# Mutating a nanobody against a DUF424 domain-containing protein

The target, a DUF424 domain-containing protein: MPQLRIRHTQGETLVTICDEELIGEKFEEGELKLEVKNSFYEGKEASVEECINALKEATIANLVGSIVKHAIKAQIINPKNVLRIQDVPHAQMARL

The starting nanobody, numbered sequentially along its chain: QLQLVESGGGLVQPGGSLRLSCAASGFTFSLFNMAWVRQPHGKGLEYIATILFFGSQTWYSDSVKGRFTISRDNAKNTLYLQMNSLKPEDTAMYYCAKTSLGQGPFGDIDYKGQGTQVTVSS

Here is the predicted structure of the unmutated complex.
Amino acid sequence: MPQLRIRHTQGETLVTICDEELIGEKFEEGELKLEVKNSFYEGKEASVEECINALKEATIANLVGSIVKHAIKAQIINPKNVLRIQDVPHAQMARL
Amino acid sequence: QLQLVESGGGLVQPGGSLRLSCAASGFTFSLFNMAWVRQPHGKGLEYIATILFFGSQTWYSDSVKGRFTISRDNAKNTLYLQMNSLKPEDTAMYYCAKTSLGQGPFGDIDYKGQGTQVTVSS
């Protein structure tokens, strides 16, 4: 199940979504280093539908794992802007 | 060896403009989000602008939104900050920052340069 966390900070709506099993893990490939810190990503279990709805309201988003493909299908994330570190997809989004 | 070298600071009157540059080396610039942060004398760091590695998405703090423009030239390994309508409260040391993947509303700072001073005073 995805872990969903929503924060309101400095006038922004920050949405982070991560596969539960990836929380606490570190991934490195070449120059890229992704650390999936509990303090940033740990949230509550949420369905894919709940995650996509939260992303529609986000002004900043940070995605790690299986949700990235769903965010692409929902046209929230451009596939050209996805990084893959040890096959773990990662994407970020910021709205004006 | 990783380097971020800021330039373009100086003394300017209120309402004036400055353009800051940051020359990056020692890493693949186009893979990383970049930010400008500032530190007024005796105060903490303030994130003011972020640009994602693909260059089309930006974020600005409310204090600078509409006045400052972040941009990057991945071919030249250079980050820019165009600062317009400068105010005395913009006086600070300005740092170019390479941010990490995966955390913080704007990413953790992996590395920041030595900074360039901007002073807005009549």
């Amino acid at each position: 199940m995805p872990q969903l966390r929503i924060r309101h900070t400095q006038g922004e709506t920050l949405v982070t979504i991560c596969d539960e099993e990836l929380i606490g893990e570190k991934f490195e490939e070449g120059e890229l280093k992704l650390e999936v810190k509990n303090s940033f990503y740990e949230g509550k279990e949420a369905s894919v539908e709940e995650c996509i709805n939260a992303l529609k309201e986000a002004t900043i988003a940070n995605l790690v794992g299986s949700i990235v493909k769903h965010a692409i299908k929902a046209q929230i994330i451009n596939p050209k802007n996805v990084l893959r570190i040890q096959d773990v997809p990662h994407a970020q989004m910021a709205r004006l | 060896q990783l380097q971020l070298v800021e330039s373009g600071g100086g003394l300017v009157q209120p309402g004036g403009s400055l353009r800051l540059s940051c020359a990056a080396s020692g890493f693949t610039f186009s893979l990383f989000n970049m930010a400008w942060v500032r530190q007024p004398h005796g105060k903490g760091l303030e994130y003011i602008a972020t640009i994602l590695f693909f260059g089309s998405q930006t974020w600005y703090s409310d204090s600078v939104k509409g006045r400052f423009t972040i941009s990057r030239d991945n071919a030249k390994n250079t980050l820019y900050l165009q600062m317009n309508s400068l105010k005395p409260e913009d006086t600070a040391m300005y740092y170019c920052a390479k941010t990490s993947l995966g955390q913080g509303p704007f990413g953790d700072i992996d590395y920041k340069g030595q900074g360039t001073q901007v002073t807005v005073s009549s």

All structures and binding effects here are predicted by computation, and none is an experimental observation.

## Round 1: Gly102Trp

Gly102Trp, when placed in the starting design, our first parent, shifts predicted binding unfavorably. The binder's Gly102 hydrogen bonds through its backbone to the target's Tyr41, whereas the tryptophan variant cannot be placed reliably on the target. A bulky indole may simply not fit here. The parent stays.

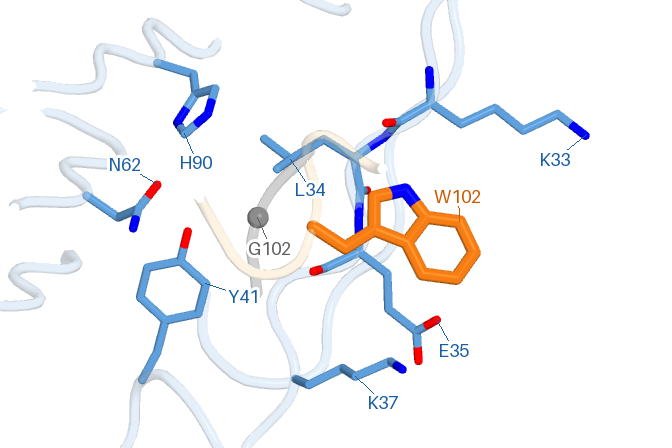
Gly102Trp near target Glu35 and Tyr41, with the old residue in gray, the new one in orange and target residues in blue. Only one of the repeated predictions is pictured each time, with dashes for its possible hydrogen bonds; the text follows the consensus of the predictions, so the two can differ.

## Round 2: Leu101Val

The Leu101Val variant is predicted to bind about as strongly as the parent. Leucine rests against the target's Leu32, Leu83 and His90; valine keeps the last two and trades Leu32 for Leu34. One small hydrophobic group seems to stand in for another, and the parent keeps its leucine.

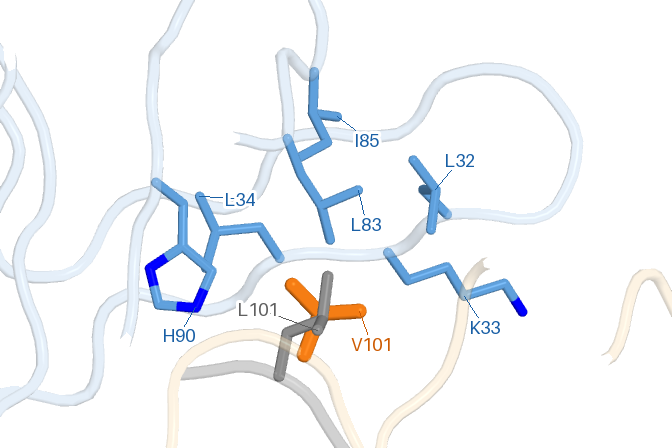
Leu101Val among target Leu32, Leu34, Leu83 and His90.

## Round 3: Thr58Arg, Leu101Arg and Gln103Gly

The variant with Thr58Arg, Leu101Arg and Gln103Gly is set against the parent, and its computed binding is superior. Arg101 preserves the packing against target Leu83 and His90, adds a hydrogen bond to Gln92, and pairs its backbone with that of Glu35. Arginine plausibly suits this site because it has both an aliphatic stem and a polar tip.

Gly103 gives up glutamine's packing against target Lys37, and position 58 only grazes the target before and after. Elsewhere, binder Pro105 gains contact with target Leu14 and Phe40 and a backbone hydrogen bond to Asn62, while binder Gly102 loses its bond to target Tyr41. No single mutation can take the credit. All three enter the new parent.

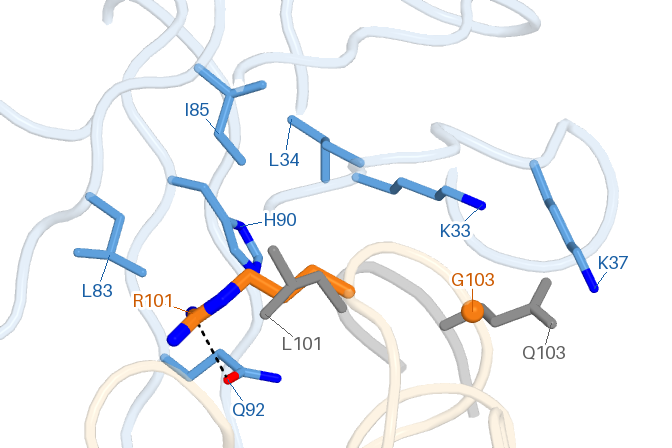
Leu101Arg and Gln103Gly with target Lys37, Leu83, His90 and Gln92.

## Round 4: Phe27Met

Phe27Met leaves the binder's modelled hold on the target essentially as it was. Either side chain only brushes target Glu31, which suggests a peripheral position. A hydrogen bond appears between binder Arg101 and target His90 without evident benefit, and the mutation is not kept.

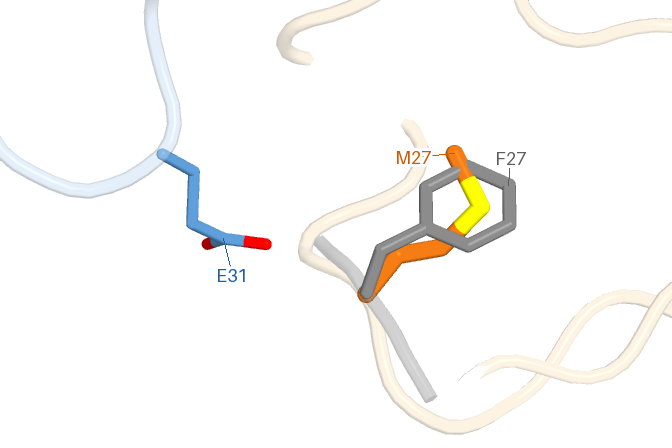
Phe27Met beside target Glu31.

## Round 5: Leu52Lys

The predicted outcome of Leu52Lys is a large loss of binding. Leu52 lies against target Gln92, and with lysine no dependable arrangement of the complex emerges. One possible cause is the cost of taking a charged amine out of water and into a packed site. Leucine stays.

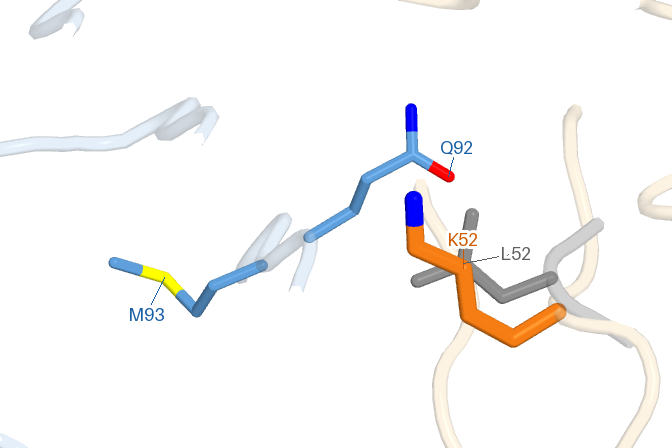
Leu52Lys with target Gln92 and Met93.

## Round 6: Gly102Tyr

The binder bearing Gly102Tyr is expected to stick to the target far worse than the parent. Gly102 sits at the edge of contact with target Leu34 through Lys37, Phe40 and Tyr41. Tyrosine, like tryptophan earlier, leaves the binding geometry uncertain, which strengthens the inference that a ring has no room here. The parent is unchanged.

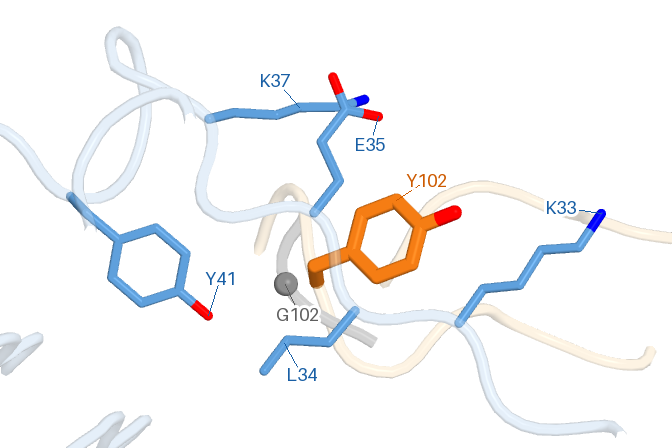
Gly102Tyr near target Leu34, Glu35, Lys37 and Tyr41.

## Round 7: Gln57Phe

Placed in the parent, Gln57Phe shifts computed binding sharply for the worse. The amide of Gln57 hydrogen bonds to the backbone of target Ala94, something a phenyl ring cannot do. The variant has no trustworthy bound structure, so the missing bond and the added bulk both remain candidate explanations. Glutamine is retained.

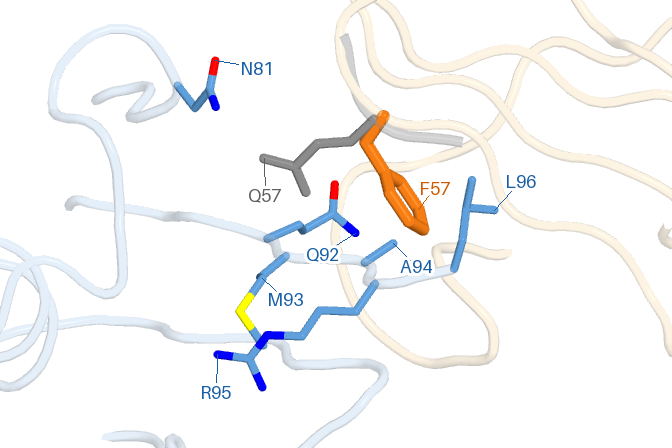
Gln57Phe, laid onto the parent's pose, near target Met93, Ala94 and Arg95.

## Round 8: Gly102Ser

The Gly102Ser variant is predicted to bind far more strongly than the parent. Where glycine makes only glancing contacts, serine nestles against target Glu35 and hydrogen bonds to its backbone. Next door, binder Arg101 loses its own backbone bond to Glu35 and gains a hydrogen bond to target His90.

Compare this with tryptophan and tyrosine. Serine seems small enough to fit while offering a hydroxyl to the target's main chain, so a position that rejects large residues can still reward a small one. Ser102 joins the parent.

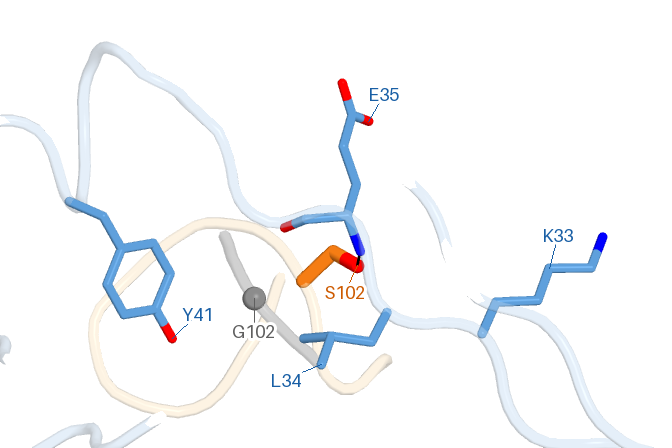
Gly102Ser with target Lys33, Leu34, Glu35 and Tyr41.

## Round 9: Trp59Tyr

Set against the parent, the Trp59Tyr variant shows inferior predicted binding. Tyrosine keeps the hydrogen bond to target Glu12 and even adds packing against Glu12 and Ile60. However, binder Gln57 loses its packing with target Met93, as does binder Tyr60 with target Leu96. These neighboring losses may outweigh the local gain. Trp59 stays.

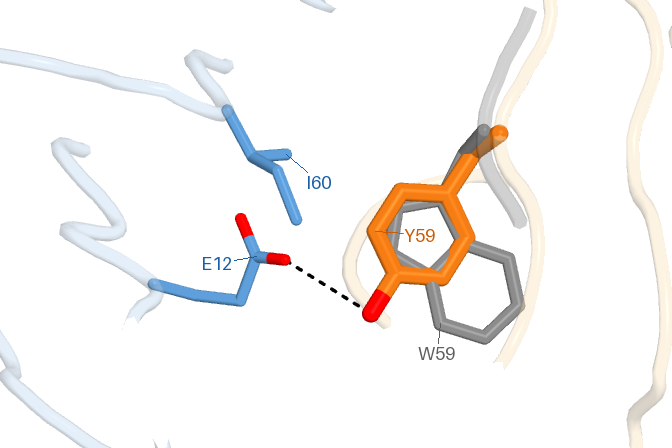
Trp59Tyr with target Glu12 and Ile60.

## Round 10: Arg58Ala

Arg58Ala leaves the binder's computed hold on the target tighter than the parent's. Arginine only skims target Ala94 and Leu96, and alanine skims Ala94 alone, so little is given up. Meanwhile binder Leu52 gains packing against target Met93. Trimming a long, little-used side chain may let its neighbors settle, although the contacts at position 58 do not themselves explain the gain. Ala58 is carried forward.

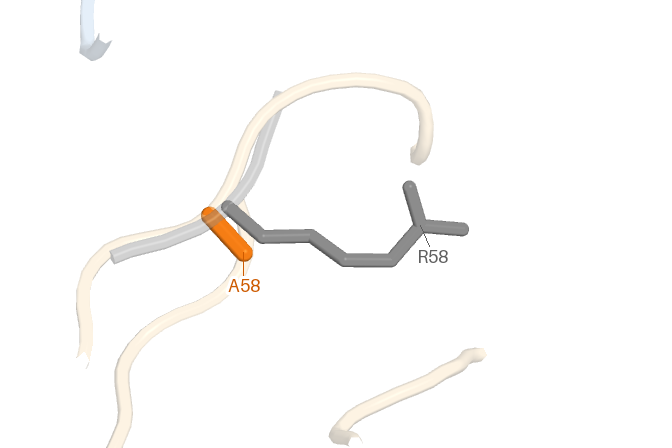
Arg58Ala, with no target residue close enough to be drawn.

## Round 11: Phe32His

The modelled outcome of Phe32His is a large loss of binding. The binder's Phe32 presses against the target's Glu31 and Leu32, and histidine exchanges that packing for a hydrogen bond to Glu31. The polar bond is apparently poor compensation for the nonpolar contact of a phenyl ring. The parent keeps phenylalanine.

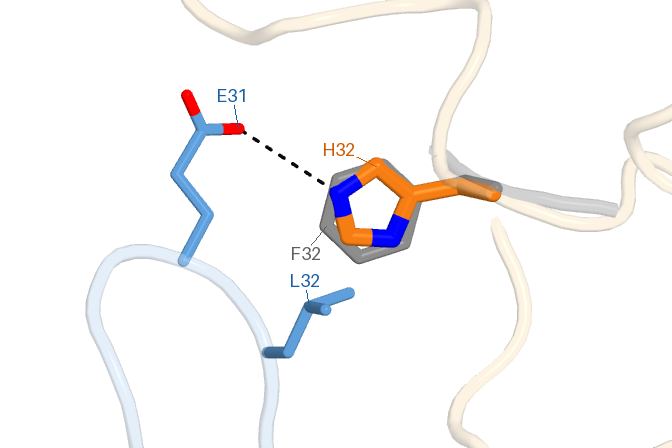
Phe32His beside target Glu31 and Leu32.

## Round 12: Thr28His, Arg101Gln and Phe106Ile

The binder bearing Thr28His, Arg101Gln and Phe106Ile is predicted to stick far worse than the parent. His28 preserves the hydrogen bonding to target Glu31 and adds packing there. Gln101 lies against target Leu34, Leu83 and His90 but lacks arginine's hydrogen bond to His90. Ile106 makes no lasting contact, whereas phenylalanine reaches target Ile60 and Ala94.

Further off, binder Trp59 loses its bond to target Glu12 and binder Pro105 its packing with target Leu14, while binder Asp62 picks up target Gln10. We cannot divide the blame among the mutations, and none is kept.

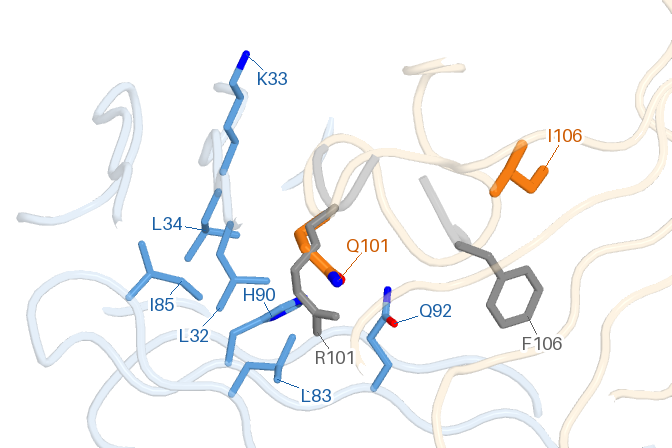
Arg101Gln and Phe106Ile with target Leu34, Leu83, His90 and Gln92.

## Round 13: Leu31Trp, Phe54Tyr and Ala58Gln

Leu31Trp, Phe54Tyr and Ala58Gln, placed together in the parent, shift predicted binding unfavorably. Trp31 keeps target Leu32 and adds Glu31, Tyr54 keeps target Asn81 and adds Lys80, and Gln58 hardly meets the target. Binder Pro105 gains target Ile60, but binder Gln57 loses its packing against target Ala94.

Broader contact, then, need not mean a better design. A long side chain at position 58 may be a burden, as round 10 suggests, but this variant does not isolate it. The parent stands.

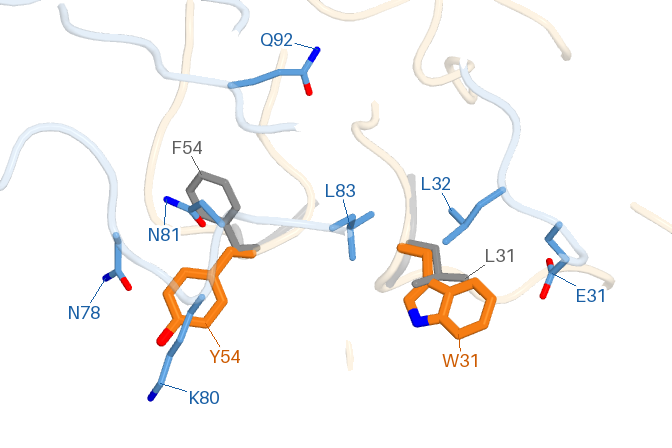
Leu31Trp and Phe54Tyr with target Glu31, Leu32, Lys80 and Asn81.

## Round 14: Asn33Ala

The Asn33Ala variant is computed to bind far less strongly than the parent. Asn33 hydrogen bonds to target Gln92, while alanine has no polar side chain and scarcely reaches it. With no other contact change seen, this pairing of amides appears to be an important anchor, and it is retained.

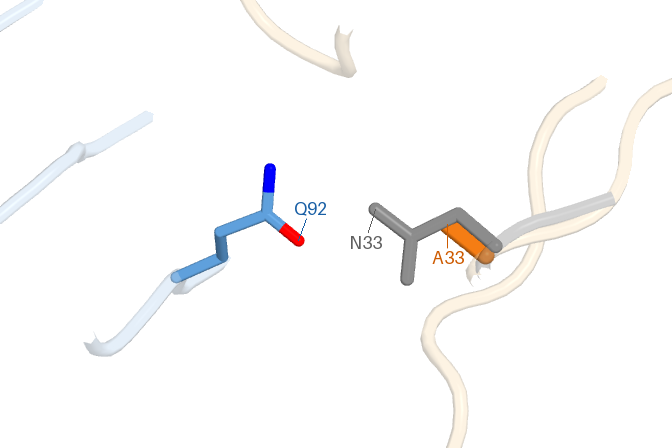
Asn33Ala facing target Gln92.

## Round 15: Phe32Arg, Arg101Met and Ser102Arg

The variant with Phe32Arg, Arg101Met and Ser102Arg is set against the parent, and its predicted binding is far inferior. In the parent, these positions engage target Glu31 and Leu32, Leu83 and His90, and Glu35, respectively. The variant cannot be positioned with confidence, so its contacts are unknown. Earlier rounds cast suspicion on polarity at 32 and bulk at 102, but the effects cannot be separated. All three mutations are dropped.

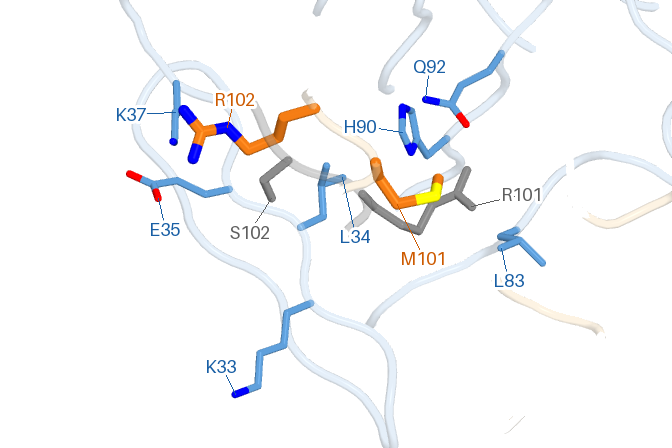
Arg101Met and Ser102Arg, laid onto the parent's pose, near target Glu35, Leu83 and His90.

## Round 16: Asn33Phe, Leu52Trp and Phe53Trp

Asn33Phe, Leu52Trp and Phe53Trp leave the binder's expected hold far looser than the parent's. In the parent, Asn33 bonds to target Gln92, Leu52 covers target Gln92 and Met93, and Phe53 meets target Asn81 and Leu83. No reliable complex is obtained for the variant. Enlarging all three probably crowds this patch, besides removing the asparagine's amide. The parent stays.

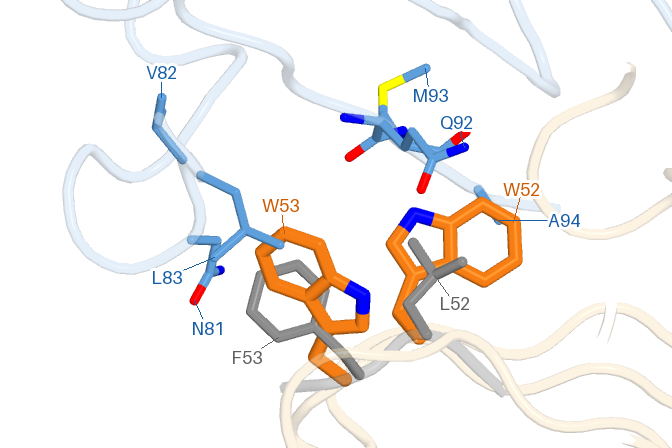
Leu52Trp and Phe53Trp, laid onto the parent's pose, near target Asn81, Leu83, Gln92 and Met93.

## Round 17: Thr28Tyr

The computed outcome of Thr28Tyr is a large loss of binding. Threonine hydrogen bonds to target Glu31 through both backbone and side chain. Tyrosine keeps the backbone bond but replaces the other with packing, presumably because its hydroxyl lies too far out to meet the carboxylate. Thr28 is kept.

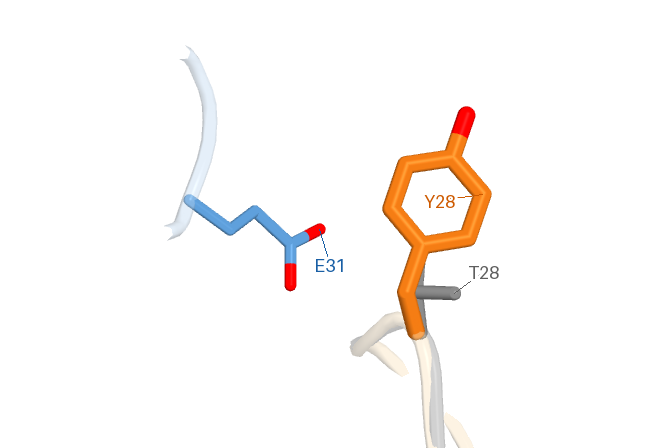
Thr28Tyr beside target Glu31.

## Round 18: Pro105Gly

The binder bearing Pro105Gly is predicted to stick worse than the parent. The backbone hydrogen bond to target Asn62 survives, but the proline ring's contact with target Leu14 disappears. Glycine may also make the loop more flexible. New packing between binder Phe106 and target Gln92 does not make up the difference, and proline stays.

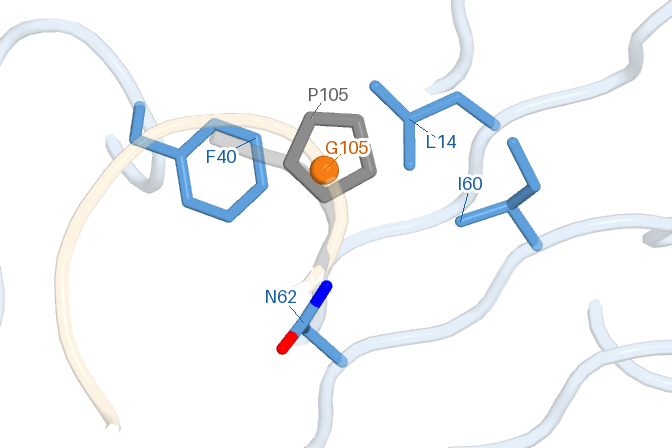
Pro105Gly with target Leu14, Phe40, Ile60 and Asn62.

## The resulting design

The best design is the parent established in round 10. It differs from the start by Thr58Ala, Leu101Arg, Gly102Ser and Gln103Gly, and it is predicted to bind far better, with a confidently modelled interface.

Its sequence: QLQLVESGGGLVQPGGSLRLSCAASGFTFSLFNMAWVRQPHGKGLEYIATILFFGSQAWYSDSVKGRFTISRDNAKNTLYLQMNSLKPEDTAMYYCAKTSRSGGPFGDIDYKGQGTQVTVSS

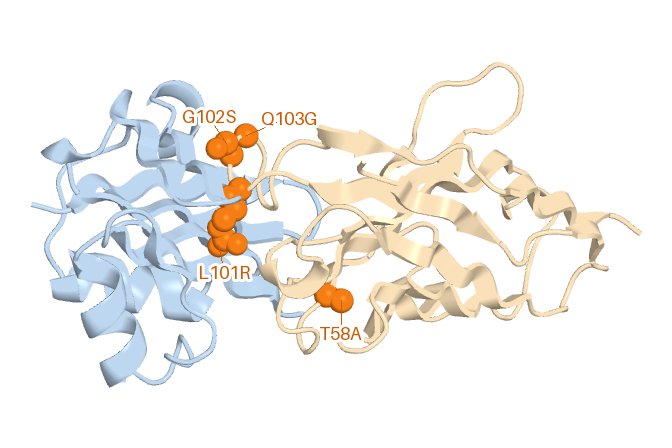
The whole final complex, with the target in pale blue, the binder in pale orange and the side chains that differ from the start as orange spheres.

## What this target wants from a binder

The predictions favor well-placed hydrogen bonding side chains. Single mutations give the clearest support to the binder's short hydroxyls at 28 and 102, facing target Glu31 and the Glu35 backbone, and to its amides at 33 and 57, facing target Gln92 and the Ala94 backbone. Arginine at 101 combines packing and hydrogen bonding around target Leu83 and His90, though its benefit is seen only alongside other mutations.

Around these bonds, the predictions favor nonpolar packing: Phe32 against target Glu31 and Leu32, Leu52 against target Gln92 and Met93, and Pro105 against target Leu14. They prefer tryptophan to tyrosine at 59, by target Glu12, and alanine to arginine at the peripheral position 58. The binder's Leu31, Phe53, Phe54 and Phe106 supply further packing, and its Asp108 forms a salt bridge with target Lys37, but none of these is tested alone.

The predictions argue against aromatic rings at 57 or 102, tyrosine at 28, lysine at 52, histidine at 32, and cutting back the side chains at 33 or 105. Overall, they favor keeping the existing packing and adding a small polar group where the target's backbone is within reach.